Q: The target is a DNA-binding protein with this sequence: MTIEERLSLLERRLEDEDTEELTIDQALKLVSVGRSTLIKILAQNRREIEVVRNPATGWCIYPTSQGGRYRIFKRRFRDWWANNPAKTLVQI

The starting antibody Fv, numbered sequentially along each chain, is: VH: EVQLQQSGAELVKPGASVKISCKASGYTSTSYVMNWVKQSRGKSLEWIGYIVAYYNDINYNQRFKGKATLTVDKSSSTAYIQLNSLTSEDSAVYYCARITTTYNGGMEYWGQGTSVTVSS VL: DIVMTQTTSSLSASLGDRVTISCRASQDISDYLNWYQQKPDGTVKLLLYYADELHSGVPSRFSGSGSGTDYSLTISNLEPEDIATYYCQQYLGYSGTFGGGTKLEIK

A: All structures and outcomes here are computed predictions, not measurements.

Q: With H: and L: marking the antibody's heavy and light chains, and target residues unprefixed, what do H:Y50M and H:G105H do?

A: The variant comes out behind the starting design, its parent. H:Tyr50 in CDR-H2 rests against Val52, and H:Gly105 in CDR-H3 grazes Arg53. The mutant cannot be placed reliably, so its contacts are unknown.

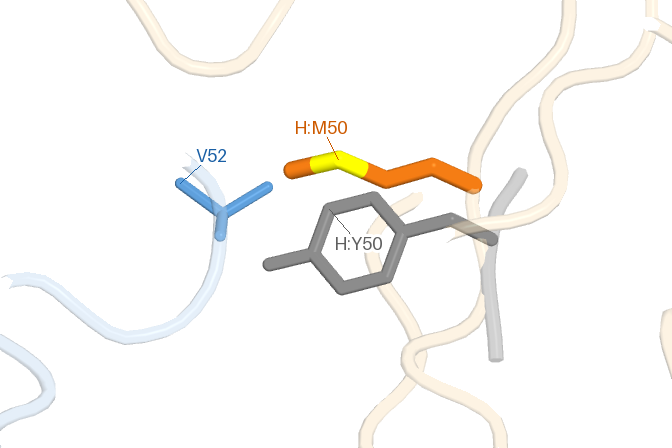
H:Y50M beside Val52, with the old side chain gray, the new one orange and the target blue. These views use one predicted model apiece and draw its polar contacts as dashes; the text counts only contacts that most of the models share.

Q: What about H:Y32I in CDR-H1?

A: Predicted affinity is far lower, with no dependable pose. H:Tyr32 only brushes Pro55, so its contacts don't explain the drop; the ring may support the loop's shape.

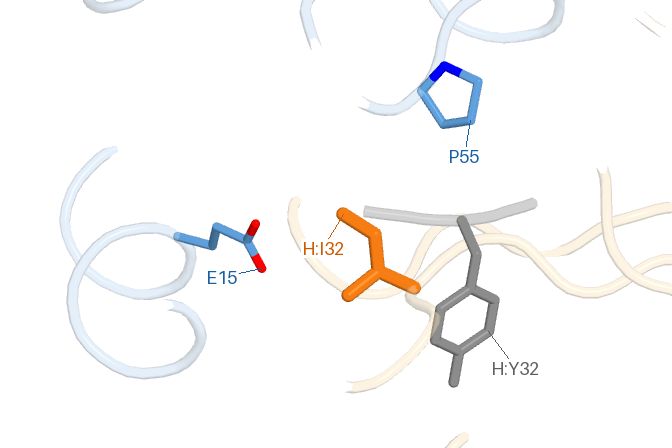
H:Y32I laid onto the parent's pose, near Glu15 and Pro55.

Q: And H:S31N in CDR-H1 with H:Y55R in CDR-H2?

A: The pair scores below the parent, and its placement is uncertain. H:Ser31 originally touches Ala56, while H:Tyr55 lies against Thr19, Val51 and Phe73 and hydrogen-bonds to the Gly58 backbone. Arginine may suit that largely nonpolar patch poorly.

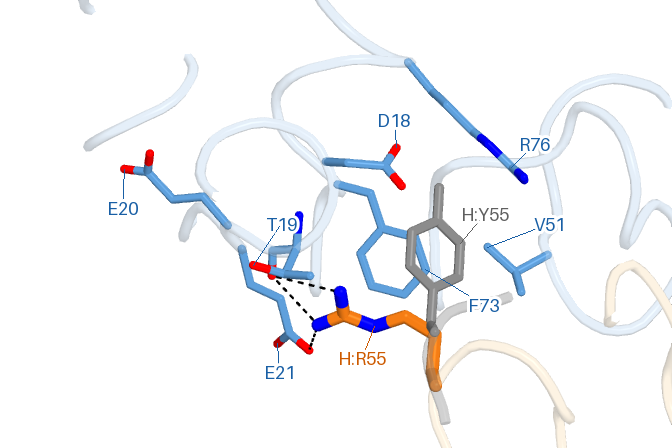
H:Y55R with target residues including Thr19, Val51 and Phe73.

Q: How do H:T101S and H:Y103G in CDR-H3 fare?

A: They come out ahead in the prediction and are carried forward. Where H:Thr101 merely skims the target, H:Ser101 sits against Asn54 and hydrogen-bonds to it and to the Ala56 backbone. H:Gly103 gives up the tyrosine's contacts with Arg47 and Glu48, and H:Ile99 and H:Thr102 lose packing too. Smaller residues may let the loop settle differently, though neither mutation is tested alone.

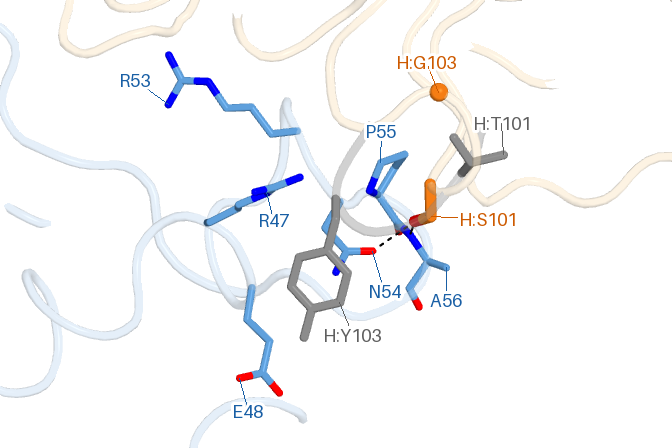
H:T101S and H:Y103G with Arg47, Glu48, Asn54 and Ala56.

Q: What follows from H:S31L with H:I99L?

A: They are computed to be strongly unfavorable, leaving no trustworthy pose. In the parent, H:Ser31 meets Ala56 and H:Ile99 lightly touches Val52 and Pro55. These modest contacts don't account for so large a loss.

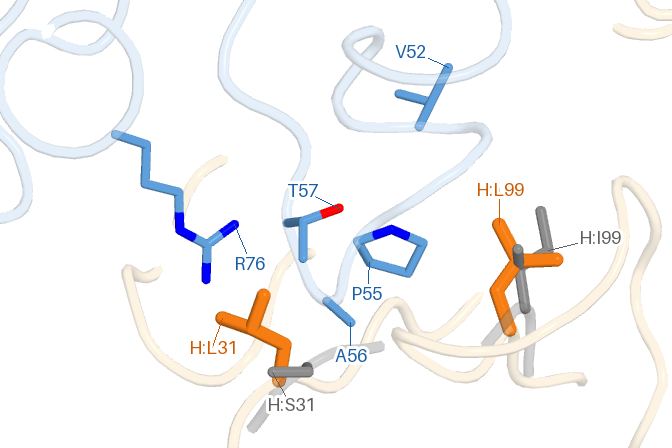
H:S31L and H:I99L overlaid on the parent's pose, near Val52, Pro55 and Ala56.

Q: Suppose CDR-H2 takes H:Y54R and H:Y55P?

A: By the model, this variant is much less likely to bind, and its geometry is unresolved. H:Tyr54 hydrogen-bonds to Asp18 and leans on Arg76, which could repel an arginine. Proline removes the H:Tyr55 ring from its patch and may distort the loop.

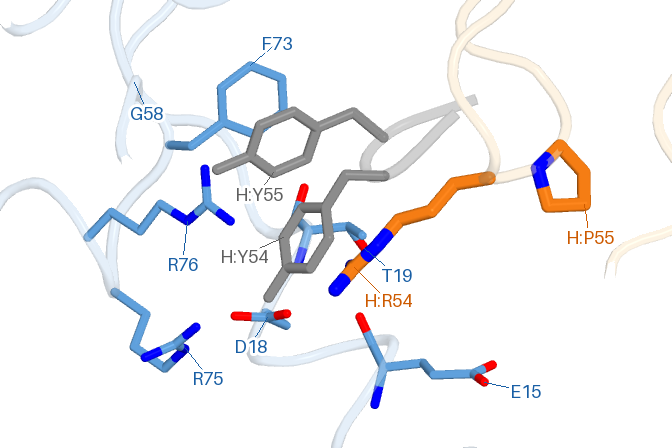
H:Y54R and H:Y55P on the parent's pose, with Asp18, Thr19, Phe73 and Arg76.

Q: What of H:V33M in CDR-H1 with L:Y50R in CDR-L2?

A: The variant scores far below the parent and has no reliable placement. H:Val33 fits against Val52 and Pro55, and L:Tyr50 against Arg47. Methionine might crowd the first site, while arginine would bring like charges together at the second.

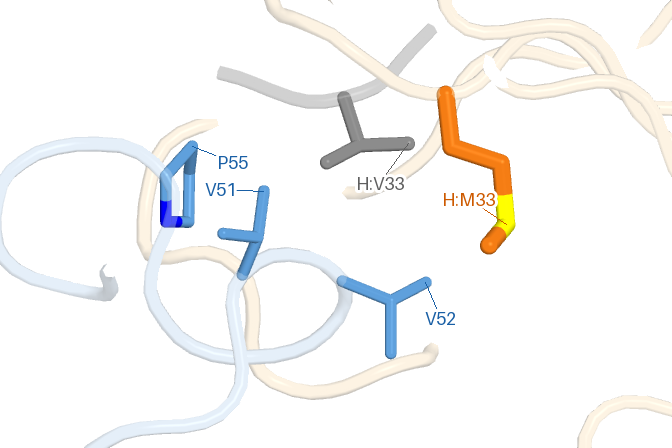
H:V33M with Val51, Val52 and Pro55.

Q: And L:G96W in CDR-L3?

A: Predicted affinity is higher, and this becomes the parent. L:Gly96 has no consistent contact, whereas L:Trp96 reaches Val52, plausibly filling space beside that hydrophobic side chain. Meanwhile Arg53 gains a hydrogen bond with L:Tyr32 and loses a backbone one with H:Gly105.

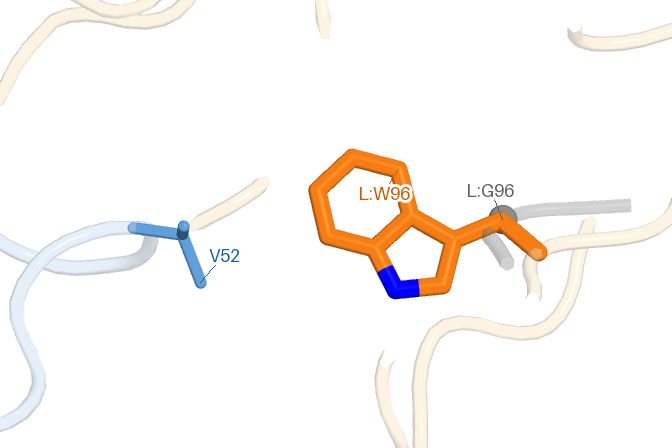
L:G96W beside Val52.

Q: How does H:Y54R do alongside L:Y91R in CDR-L3?

A: It falls far behind in the prediction, with no credible pose. The mutations remove the H:Tyr54 ring from Asp18 and Arg76, and the L:Tyr91 ring from Arg53. Each new arginine would face a target arginine, so repulsion is a reasonable guess.

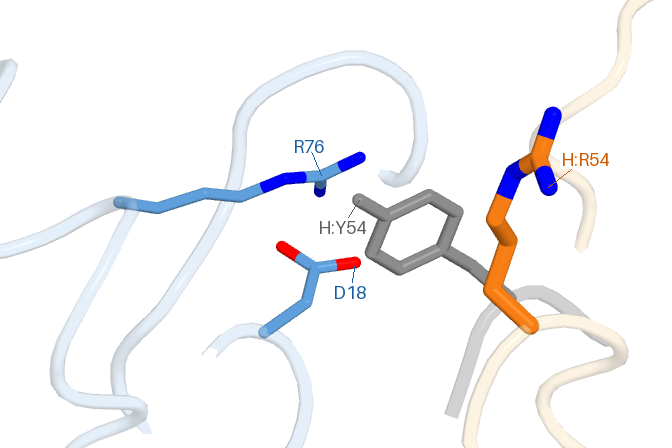
H:Y54R superposed on the parent's pose, with Asp18 and Arg76.

Q: What does H:G105T do alone?

A: It is computed to be unfavorable. Threonine, like glycine, only grazes Arg53, but H:Ser101 loses its hold on Asn54 and Ala56. The branched residue probably reshapes CDR-H3, and new contacts from H:Ile99 and L:Gly93 apparently don't compensate.

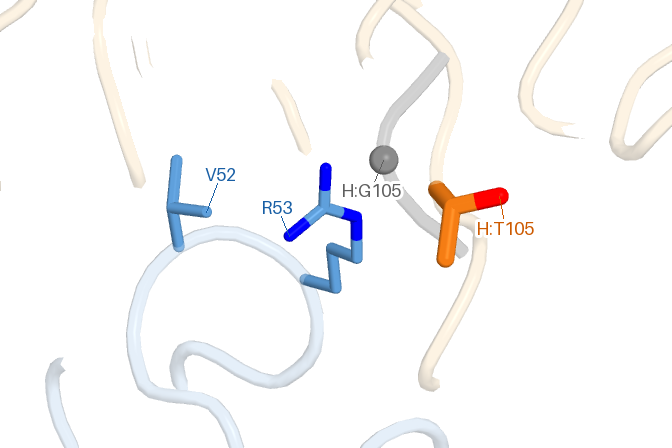
H:G105T near Val52 and Arg53.

Q: And H:D57I in CDR-H2 with L:Y32W in CDR-L1?

A: The variant scores about level with the parent, which stays. H:Ile57 touches Phe73, shedding both the aspartate's salt bridge to Arg71 and its closeness to the like-charged Glu21. L:Trp32 spreads across Arg46, Arg47 and Arg53 but loses the hydrogen bond to Arg53. Gains and losses may cancel.

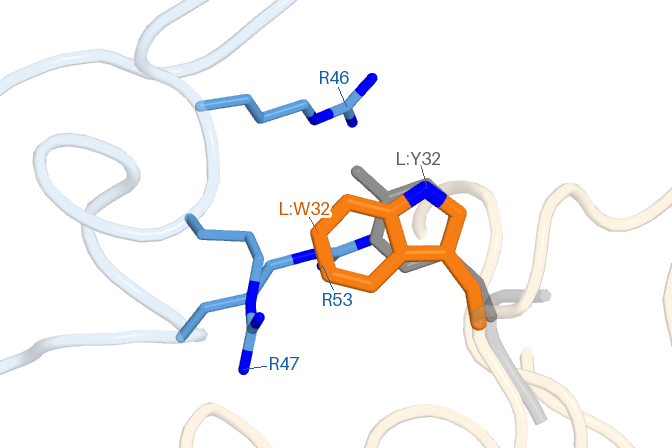
L:Y32W with Arg46, Arg47 and Arg53.

Q: What happens with H:Y50K plus L:E53G in CDR-L2?

A: Predicted affinity is much lower, and the complex is too uncertain to read. Lysine replaces a ring on Val52 with a charge, and glycine removes the salt bridge from L:Glu53 to Arg47. Either could be costly.

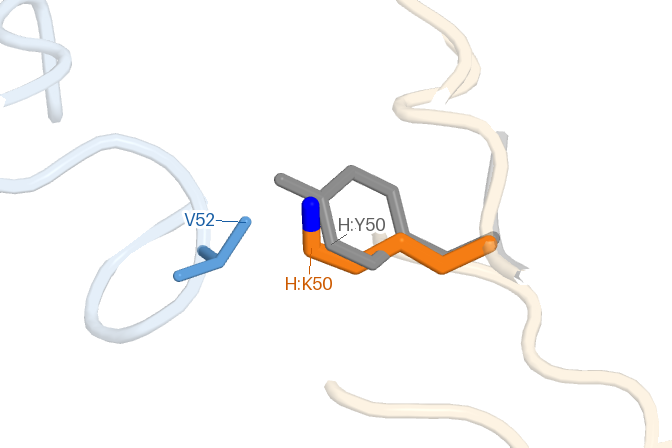
H:Y50K placed on the parent's pose, beside Val52.

Q: How about H:Y55H with L:Y50D?

A: They come out far behind in the prediction, and the pose shifts. H:His55 keeps only Phe73 of the tyrosine's partners, and the hydrogen bonds from H:Tyr54 and L:Tyr32 disappear. L:Asp50 trades packing against Arg47 for a salt bridge, so a new charge pair is no guarantee of improvement.

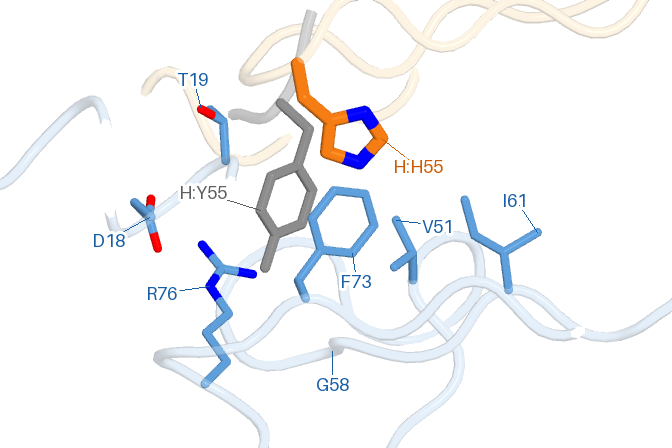
H:Y55H with Thr19, Val51, Gly58 and Phe73.

Q: And H:I99V with L:Y32F?

A: This pair scores far below the parent. H:Val99 skims Val52 and Pro55 as isoleucine does. L:Phe32 stays against Arg53 but lacks the hydroxyl for the hydrogen bond, and H:Ser101 loses its packing with Asn54. Such small changes hardly explain the size of the drop.

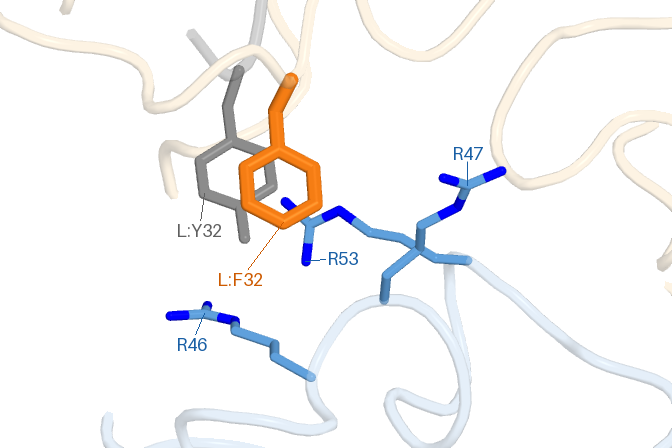
L:Y32F near Arg46, Arg47 and Arg53.

Q: What do H:S31D and L:Y91D give?

A: The variant is more likely to bind, by the model, and both mutations are kept. H:Asp31 still touches Ala56. L:Asp91 retains the backbone hydrogen bond to Arg53 and replaces ring packing with a salt bridge, a plausible but unisolated source of the gain. H:Asp57, H:Asn59 and H:Asn104 add contacts with Ile61, Thr64 and Arg47 respectively, while L:Tyr32 loses its hydrogen bond.

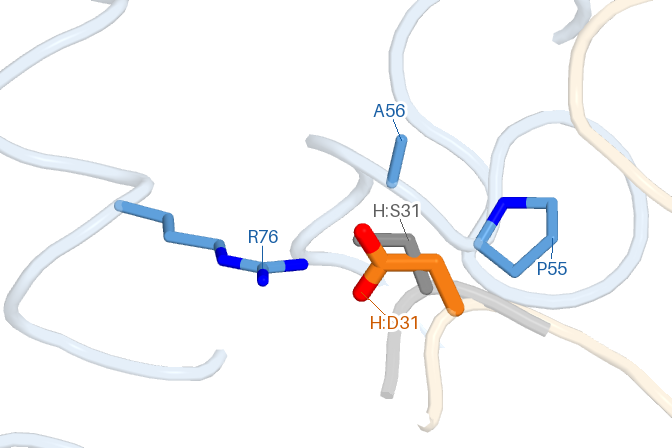
H:S31D with Pro55, Ala56 and Arg76.

Q: What about H:D31F with L:D91Y?

A: Predicted affinity is lower. H:Phe31 keeps the Ala56 contact, but restoring L:Tyr91 removes the salt bridge. The contacts just gained elsewhere also vanish, although hydrogen bonds to Arg53 and Arg76 appear. This fits a useful role for L:Asp91, but again both positions change.

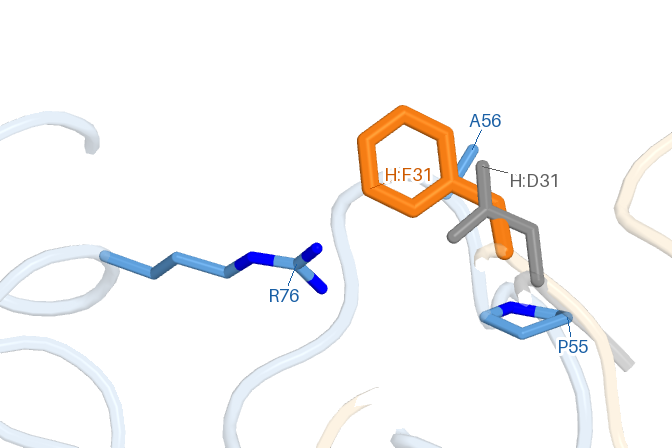
H:D31F with Pro55, Ala56 and Arg76.

Q: And H:G105P with L:L92F in CDR-L3?

A: The combination is computed to be unfavorable. Both positions make only glancing contact before and after. As with threonine at H:105, H:Ser101 lets go of Asn54 and Ala56, again suggesting an altered loop.

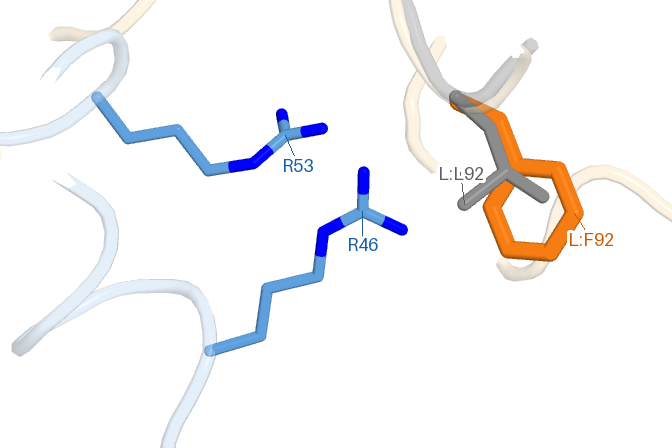
L:L92F beside Arg46 and Arg53.

Q: How do H:G105S and L:Y94A in CDR-L3 compare?

A: They come out about even in the prediction, so the parent stays. H:Ser105 hydrogen-bonds to Arg53 without dislodging H:Ser101. L:Ala94 keeps only Thr64 from the tyrosine's spread over Pro63 to Gln66, which may offset that gain.

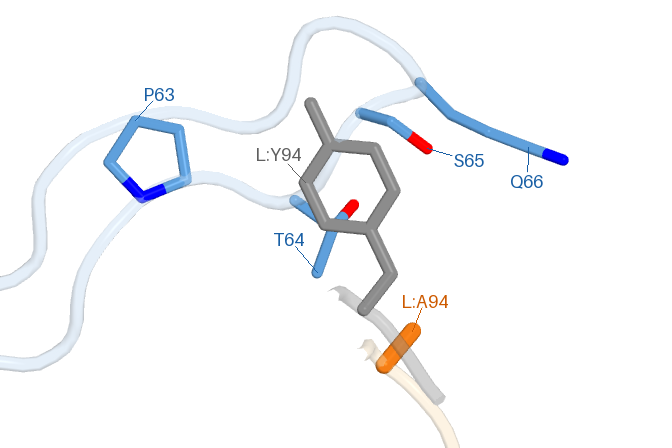
L:Y94A with Pro63, Thr64, Ser65 and Gln66.

Q: Which design is best overall?

A: The one carrying H:S31D, H:T101S, H:Y103G, L:Y91D and L:G96W scores far above the start, with a confidently predicted interface: VH: EVQLQQSGAELVKPGASVKISCKASGYTSTDYVMNWVKQSRGKSLEWIGYIVAYYNDINYNQRFKGKATLTVDKSSSTAYIQLNSLTSEDSAVYYCARITSTGNGGMEYWGQGTSVTVSS VL: DIVMTQTTSSLSASLGDRVTISCRASQDISDYLNWYQQKPDGTVKLLLYYADELHSGVPSRFSGSGSGTDYSLTISNLEPEDIATYYCQQDLGYSWTFGGGTKLEIK

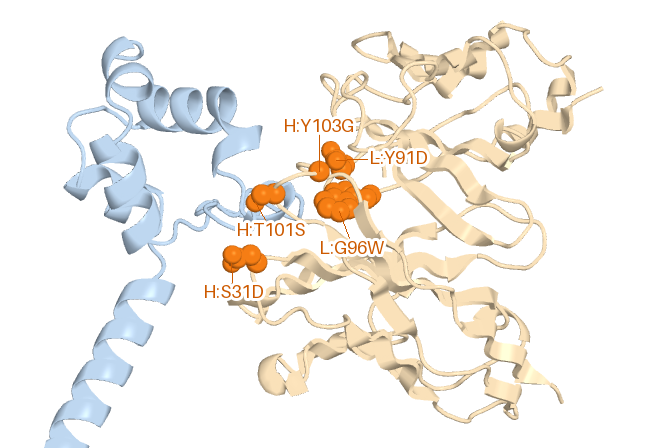
The final complex, with the target pale blue, the antibody pale orange and the mutated side chains as orange spheres.

Q: What does this target want from a binder?

A: The predictions favor hydrophobic cover for Val52, supplied by H:Val33, H:Tyr50 and L:Trp96. They also favor tyrosines at H:54, against Asp18 and Arg76, and at H:55, against Thr19, Val51 and Phe73. Arg47 and Arg53 suit a mix of acids and rings: L:Glu53 and L:Asp91 beside L:Tyr32 and L:Tyr50. In CDR-H3, small residues at H:103 and H:105 accompany the hydrogen bonds from H:Ser101 to Asn54 and Ala56.

The predictions disfavor positive charges in place of interface tyrosines, threonine or proline at H:105, and isoleucine at H:32. Most mutations come in pairs, so the clearest single-position lessons are those of L:G96W, H:Y32I and H:G105T.